The target was a bifunctional nicotinamide mononucleotide adenylyltransferase/ADP-ribose pyrophosphatase from Pseudomonadota, and the sequence used may represent a single domain of it. The binding site was a largely nonpolar surface formed by several strands and bordered by helices and loops. The binder was a 76-residue helical miniprotein.

Target sequence: MNYPRVGIGVLIFNNNKLLLGQRLGEHGHLTWGPPGGHLELGETFEMCAIRETQEETGLIISSPKVVAITNDVFDKERKHYVSIFLKAEYPSNQAIHIMEHDKVISWQWFSLHSLPEPLFLPLEHLIQEGYFMHNKGVTQYSSY

Starting binder sequence: MSEELFNEIPGASFERVLEIVDVIADLPDKEERKLYLRIFARALYLMSGGKFSYEEIYRALEKEYRKARREYLRRQ

Backbone model:
């Protein structure tokens, strides 16, 4: 299959910190990215975001909202994703678990001003485009 | 017209939309191109918070897709 896949990334915020996990796998190995996965046949974006978040972290989020799209080519791995990002708030008092130990090392909260390196390519693209420049939520694309 | 619409959608821009439309226009299979147009239009619609209808967004997206597709075929 040589056409791009649709990827979902879930930006979960807790008091202006973002939930990221260090990835294990063939692409994006040891890079930091949000919970997410492939959009499956018959899923809405919101259904995918809720499913993937629960499968990977155990968190049950509600009302995720689509906020951005990136175009992400992993040249060396010969993979291509169009990534759709959804925003959600951390559901208070829920514990975060590593549900898929073969896919992620740990989940940690990061300030948007001190994000870890290296970032998973789709998240790196999102940030380079200025999507998170203001801490008042996702409001403004960079004016250049 | 299309440029104005896409620039009014939070998290999007005309430049970004054109980049993704070019990706879609290069796909070899017509049914895959149609599928990705619908997926992308749905995402833009949701990002708009209802400012534009799905149909308005799809029409604008399809217009840019047809331009990109014509250009792709001219370069074959």

All structures and outcomes described here were computed, and none was measured. Each candidate was made from the best design up to that point, termed the baseline, and compared with it. In the starting model, binder helix 2 faced target Pro4, Ile69, Asn71, His80 and Glu129, while helix 3 lay across Pro4, Val6, Phe45 and the strand from Val66 to Ile69. Replacements always refer to the binder.

E19N greatly weakened the predicted interaction with the target. Binder Glu19, in helix 2, had rested against target Asn71, and with asparagine there the complex could not be modelled reliably. The shorter, uncharged side chain may have been unable to reach or pair with the Asn71 amide.

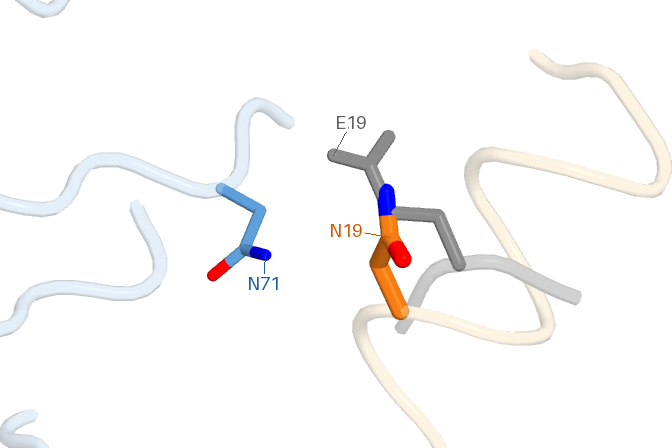
E19N beside target Asn71, with the old side chain in gray, the new one in orange and target residues in blue. Only one of the repeated predictions is pictured each time, with dashes for its possible hydrogen bonds; the text counts only contacts that most of the models share.

The L44S+M47F form was predicted to perform far worse against the target than the baseline. In binder helix 3, Leu44 had only grazed target Ile69, whereas Met47 had lain along Val66, Val67, Ala68 and Ile69. No dependable binding arrangement emerged. A rigid ring may have fitted the strand less well than flexible methionine, and serine removed nonpolar surface, but the two effects could not be separated.

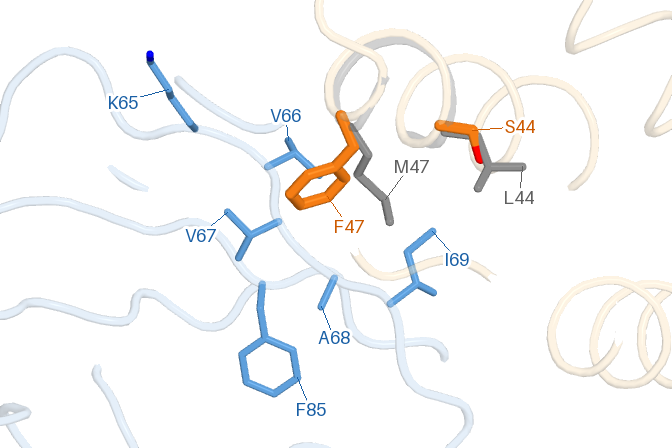
L44S+M47F superimposed on the baseline pose, near target residues including Val66, Val67, Ala68 and Ile69.

The binder bearing D29E+Y36F was predicted to hold the target better than the baseline did. Binder position 29, in a loop, made no persistent target contact with either residue. In helix 3, Tyr36 had hydrogen-bonded to the backbone of target Pro4 and packed against Pro4 and Val6. Phe36 gave up that bond, kept the packing and also reached Arg5 and Val82. A purely nonpolar ring plausibly suited this patch, although neither replacement was tested alone. Both were carried forward.

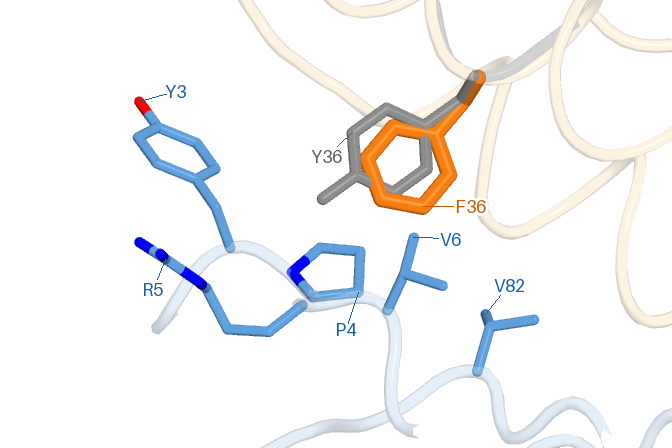
Y36F with target Tyr3, Pro4, Arg5, Val6 and Val82.

Versus the new baseline, R42E+A43I bound far worse in the prediction. Binder Arg42 and Ala43, in helix 3, had both rested on target Phe45, and the candidate could not be placed on the target with confidence. Glutamate reversed a charge next to the aromatic ring, and isoleucine added branched bulk where there had been only a methyl group. Either could have been responsible.

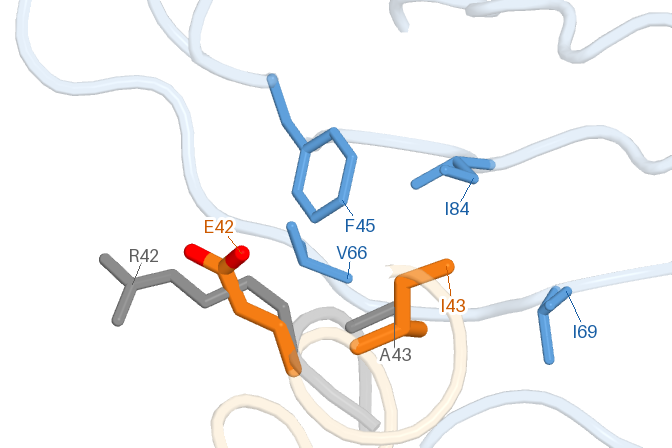
R42E+A43I with target Phe45, Val66, Ile69 and Ile84.

For V23N, predicted affinity fell steeply. Binder Val23, in helix 2, had packed against target Pro4 and His80, and its replacement left the binding position uncertain. A polar amide was probably costly to bury against the proline ring, where valine had offered a compact hydrocarbon surface.

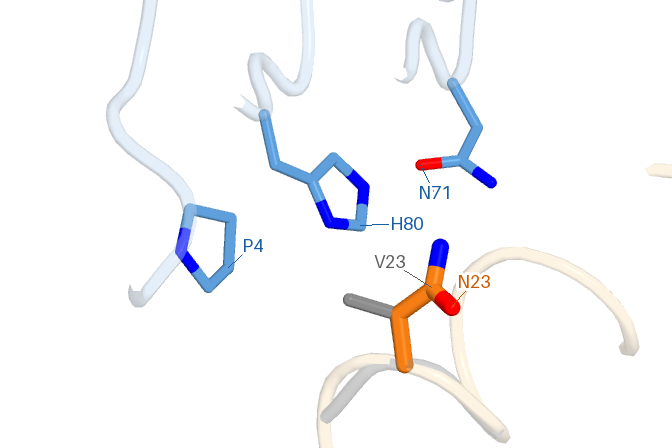
V23N superimposed on the baseline pose, with target Pro4, Asn71 and His80.

The effect of F36S+L46V was a much weaker predicted interaction, with no well-defined complex. In binder helix 3, Phe36 had covered target Pro4, Arg5, Val6 and Val82, and Leu46 had touched Phe45 and Val66. Both replacements shortened side chains that filled nonpolar space, and valine is also less suited to a helix than leucine. The share due to each was unknown.

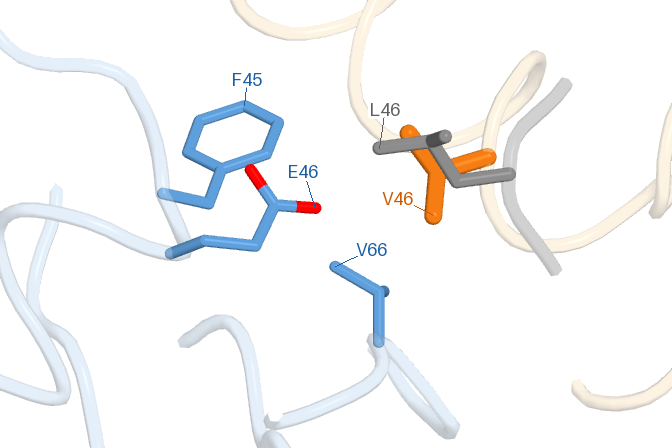
L46V with target Phe45, Glu46 and Val66.

Against the target, the V21A form performed far better than the baseline in the models. Neither valine nor alanine at this helix 2 position stayed in contact with the target, but other binder residues shifted. Arg16 gained a hydrogen bond to the backbone of target Ile69 and lost its packing against Glu129, while keeping their salt bridge. Val23 moved from target His80 to Val82, and Phe40 from Ile69 to Val82. The benefit appeared to be indirect, perhaps because the smaller, helix-favoring alanine let the binder's helices settle differently. V21A joined the baseline.

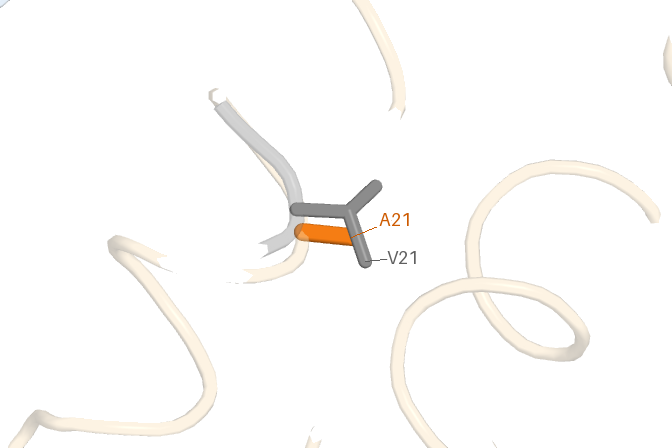
V21A, with no target residue near enough to be drawn.

The binder bearing E8S was expected to bind about as well as the baseline. Position 8, in binder helix 1, had no lasting contact with the target before or after, consistent with the small consequence of removing its charge. Glu8 was retained.

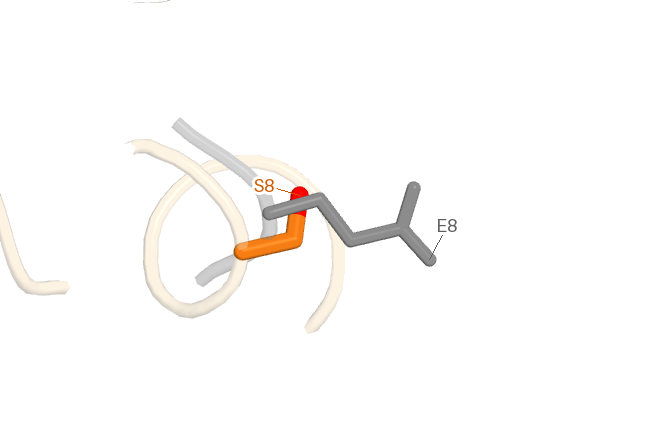
E8S, with no target residue close enough to appear.

Relative to the baseline, R16Y+I39F showed far poorer predicted binding, and no reliable complex was obtained. Binder Arg16 had hydrogen-bonded to the backbone of target Ile69, packed against Thr70 and formed a salt bridge with Glu129. Binder Ile39, in helix 3, had contacted target Val6 and Phe45. Tyrosine could not supply the positive charge, and phenylalanine may have crowded the nonpolar surface, but the pairing left the cause unresolved.

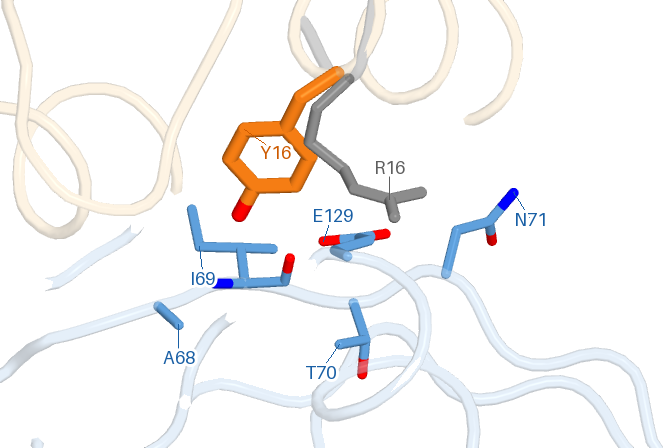
R16Y superimposed on the baseline pose, with target Ala68, Ile69, Thr70, Asn71 and Glu129.

With A43W+M47F, computed affinity dropped sharply. Binder Ala43 had sat against target Phe45, Ile69 and Ile84, and Met47 along Val66 through Ile69. The models gave no trustworthy placement for the candidate. Two large rings a helical turn apart probably exceeded the available space. Both candidates containing Phe47 had fared badly, but each carried a second replacement that could have explained the result.

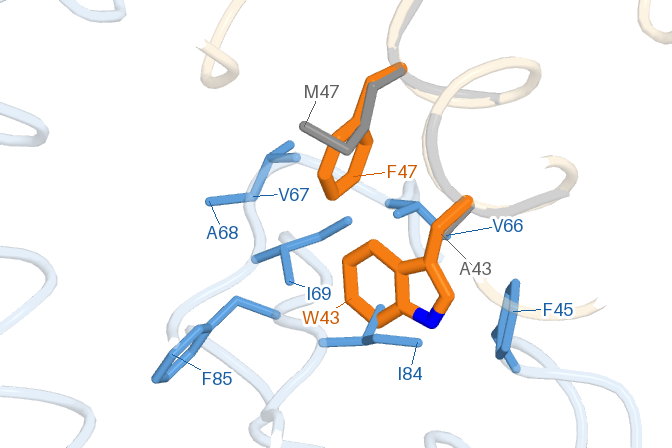
A43W+M47F superimposed on the baseline pose, near target residues including Phe45, Val66, Ile69 and Ile84.

L44Y strengthened the predicted interaction with the target. Binder Leu44 had by now been packing against target Ile69, and tyrosine kept that contact. One turn away, binder Phe40 gained contacts with target Val6 and Ile69, while Ala43 lost its contact with Ile84. The broad ring may have covered Ile69 more fully and helped seat Phe40. This candidate became the baseline.

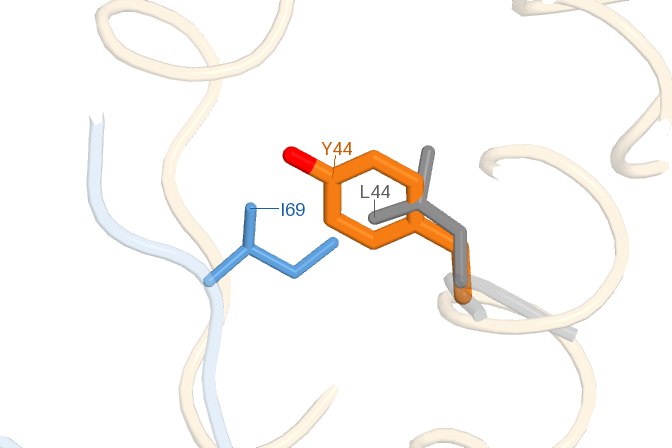
L44Y beside target Ile69.

The E19Y form performed far worse than the baseline in the modelled complex. Binder Glu19 had been hydrogen-bonded to target Asn71, and with tyrosine the binder had no clearly defined position on the target. Since both a shorter amide and a larger aromatic residue had been unfavorable, the position appeared to need the reach of glutamate, its charge, or both.

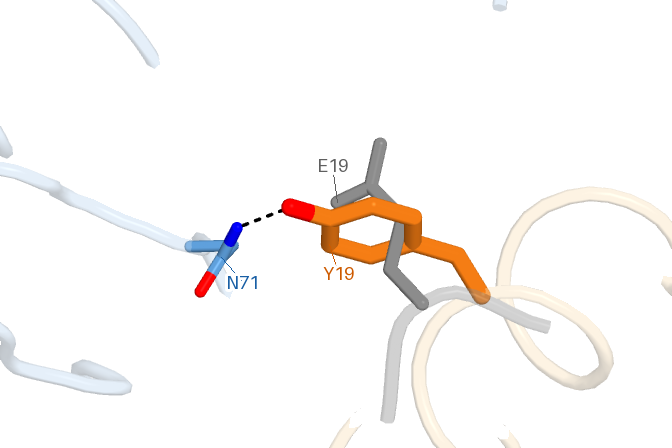
E19Y beside target Asn71.

The binder bearing G11Y+R16H was predicted to bind less well than the baseline. Binder Gly11, in a loop, had only brushed target Val67, Ala68 and Gln140, whereas Tyr11 packed against Tyr131. His16 touched and hydrogen-bonded to target Glu129, but lacked arginine's salt bridge, its bond to the Ile69 backbone and its contact with Thr70. Binder Phe40 also lost contact with target Ile69 and Ile84. The shorter, mostly neutral histidine was a plausible cause, although loss of the flexible glycine could also have contributed.

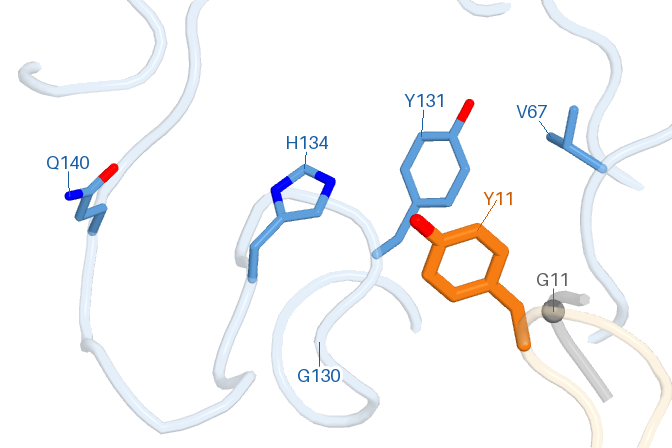
G11Y with target Val67, Gly130, Tyr131, His134 and Gln140.

Compared with the baseline, A43M bound far worse according to the models. Binder Ala43 had touched only target Phe45 in this baseline. Methionine reached Ile69 and Ile84 as well, but binder Met47 lost its contact with Ile69. The added contacts thus brought no benefit, possibly because the longer side chain wedged helix 3 away from the strand. This isolated replacement supported a need for a small residue at position 43, in keeping with the paired isoleucine and tryptophan results.

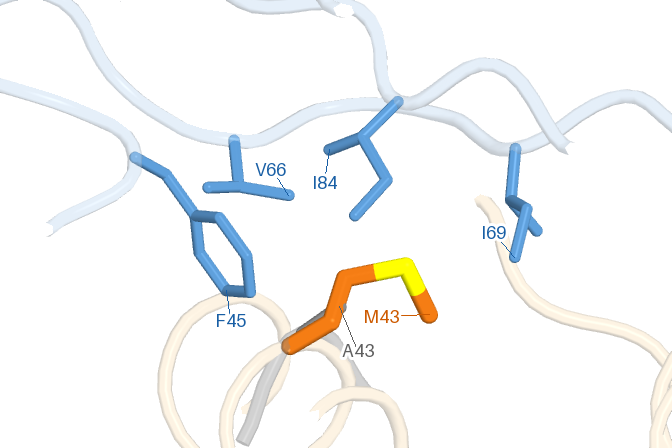
A43M with target Phe45, Val66, Ile69 and Ile84.

For M47V, predicted affinity decreased. Valine still touched target Val66 and Val67 but did not extend to Ala68 and Ile69 as methionine had. Binder Arg16 lost its hydrogen bond to the Ile69 backbone and gained contact with target Asn71, and binder Ala43 regained Ile84. The short, branched side chain apparently covered too little of the strand.

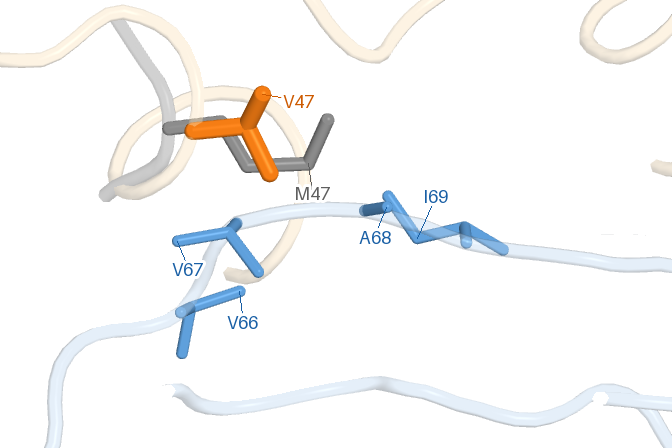
M47V with target Val66, Val67, Ala68 and Ile69.

R42K left the predicted interaction essentially unchanged. Lysine packed against target Phe45 just as binder Arg42 had, suggesting that either long, positively charged side chain could serve beside this ring. The baseline kept arginine.

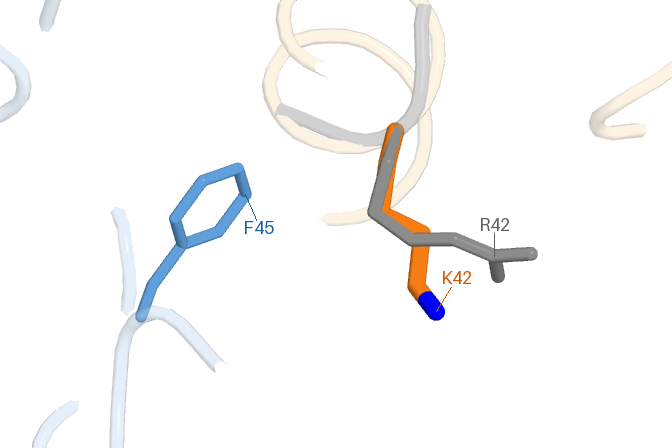
R42K beside target Phe45.

Against the target, the Y44V form was computed to perform far worse than the baseline. Binder Tyr44 had packed against target Ile69, which valine scarcely reached. Binder Glu19 also lost its hydrogen bond to target Asn71, and Phe40 its contact with Val6. Together with the gain from leucine to tyrosine, this suggested that a large side chain at position 44 both covered Ile69 and steadied the wider interface.

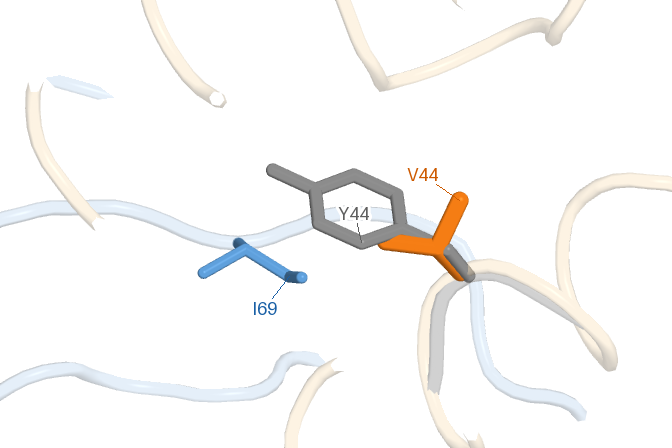
Y44V beside target Ile69.

The binder bearing L27P was predicted to bind about as well as the baseline. This binder loop position exchanged a contact with target Pro4 for one with Tyr3. Binder Glu19 gained packing against target Asn71, while Arg16 lost its bond to the Ile69 backbone, Phe36 its contact with Val6, and Phe40 its contact with Ile69. The contacts did not explain why these losses cost so little, and they cautioned against treating any one of them as essential. Leu27 was retained.

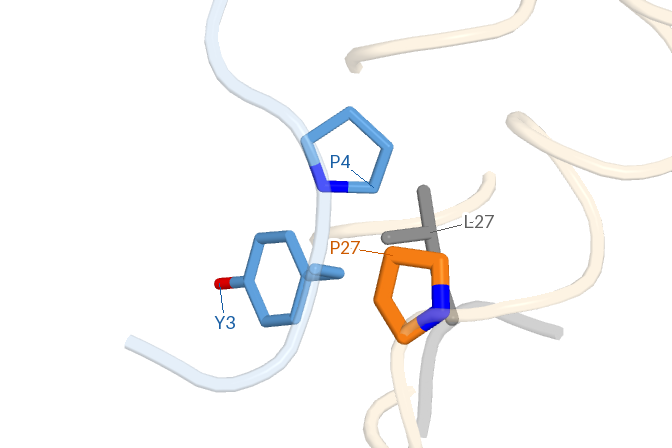
L27P with target Tyr3 and Pro4.

The best design overall was the one obtained with L44Y, which carried V21A+D29E+Y36F+L44Y relative to the start. It was predicted to bind far better than the starting design, and its interface was modelled with confidence.

Final binder sequence: MSEELFNEIPGASFERVLEIADVIADLPEKEERKLFLRIFARAYYLMSGGKFSYEEIYRALEKEYRKARREYLRRQ

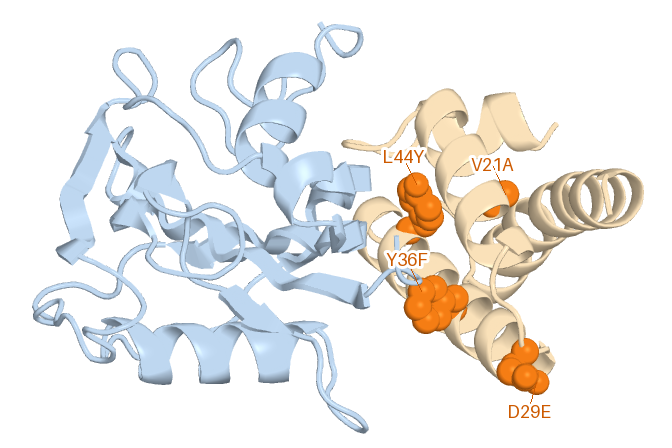
The whole final complex, with the target in pale blue, the binder in pale orange and the side chains that differ from the start as orange spheres.

Taken together, the predictions favored a closely fitted nonpolar face on binder helix 3. This comprised phenylalanine at 36 over target Pro4 and Val6, a large aromatic residue at 44 against Ile69, and long, flexible methionine at 47 along Val66 through Ile69. Target Phe45 was met by a small alanine at 43, arginine or lysine at 42, and Ile39 and Leu46, although those two were replaced only in pairs. Binder Phe40 and Ile20 packed against target Ile69 and Val82 but were never varied.

On helix 2, the predictions favored nonpolar valine at 23 against target Pro4 and Val82, glutamate at 19 for Asn71, and, on evidence from paired replacements only, arginine at 16 for Glu129 and the Ile69 backbone. Alanine was preferred to valine at 21 despite making no steady target contact, and positions 8 and 27 tolerated the replacements tried. The models argued against added bulk at 43, short side chains at 44 or 47, a polar residue at 23, and exchanging Glu19 for a shorter or aromatic neutral residue.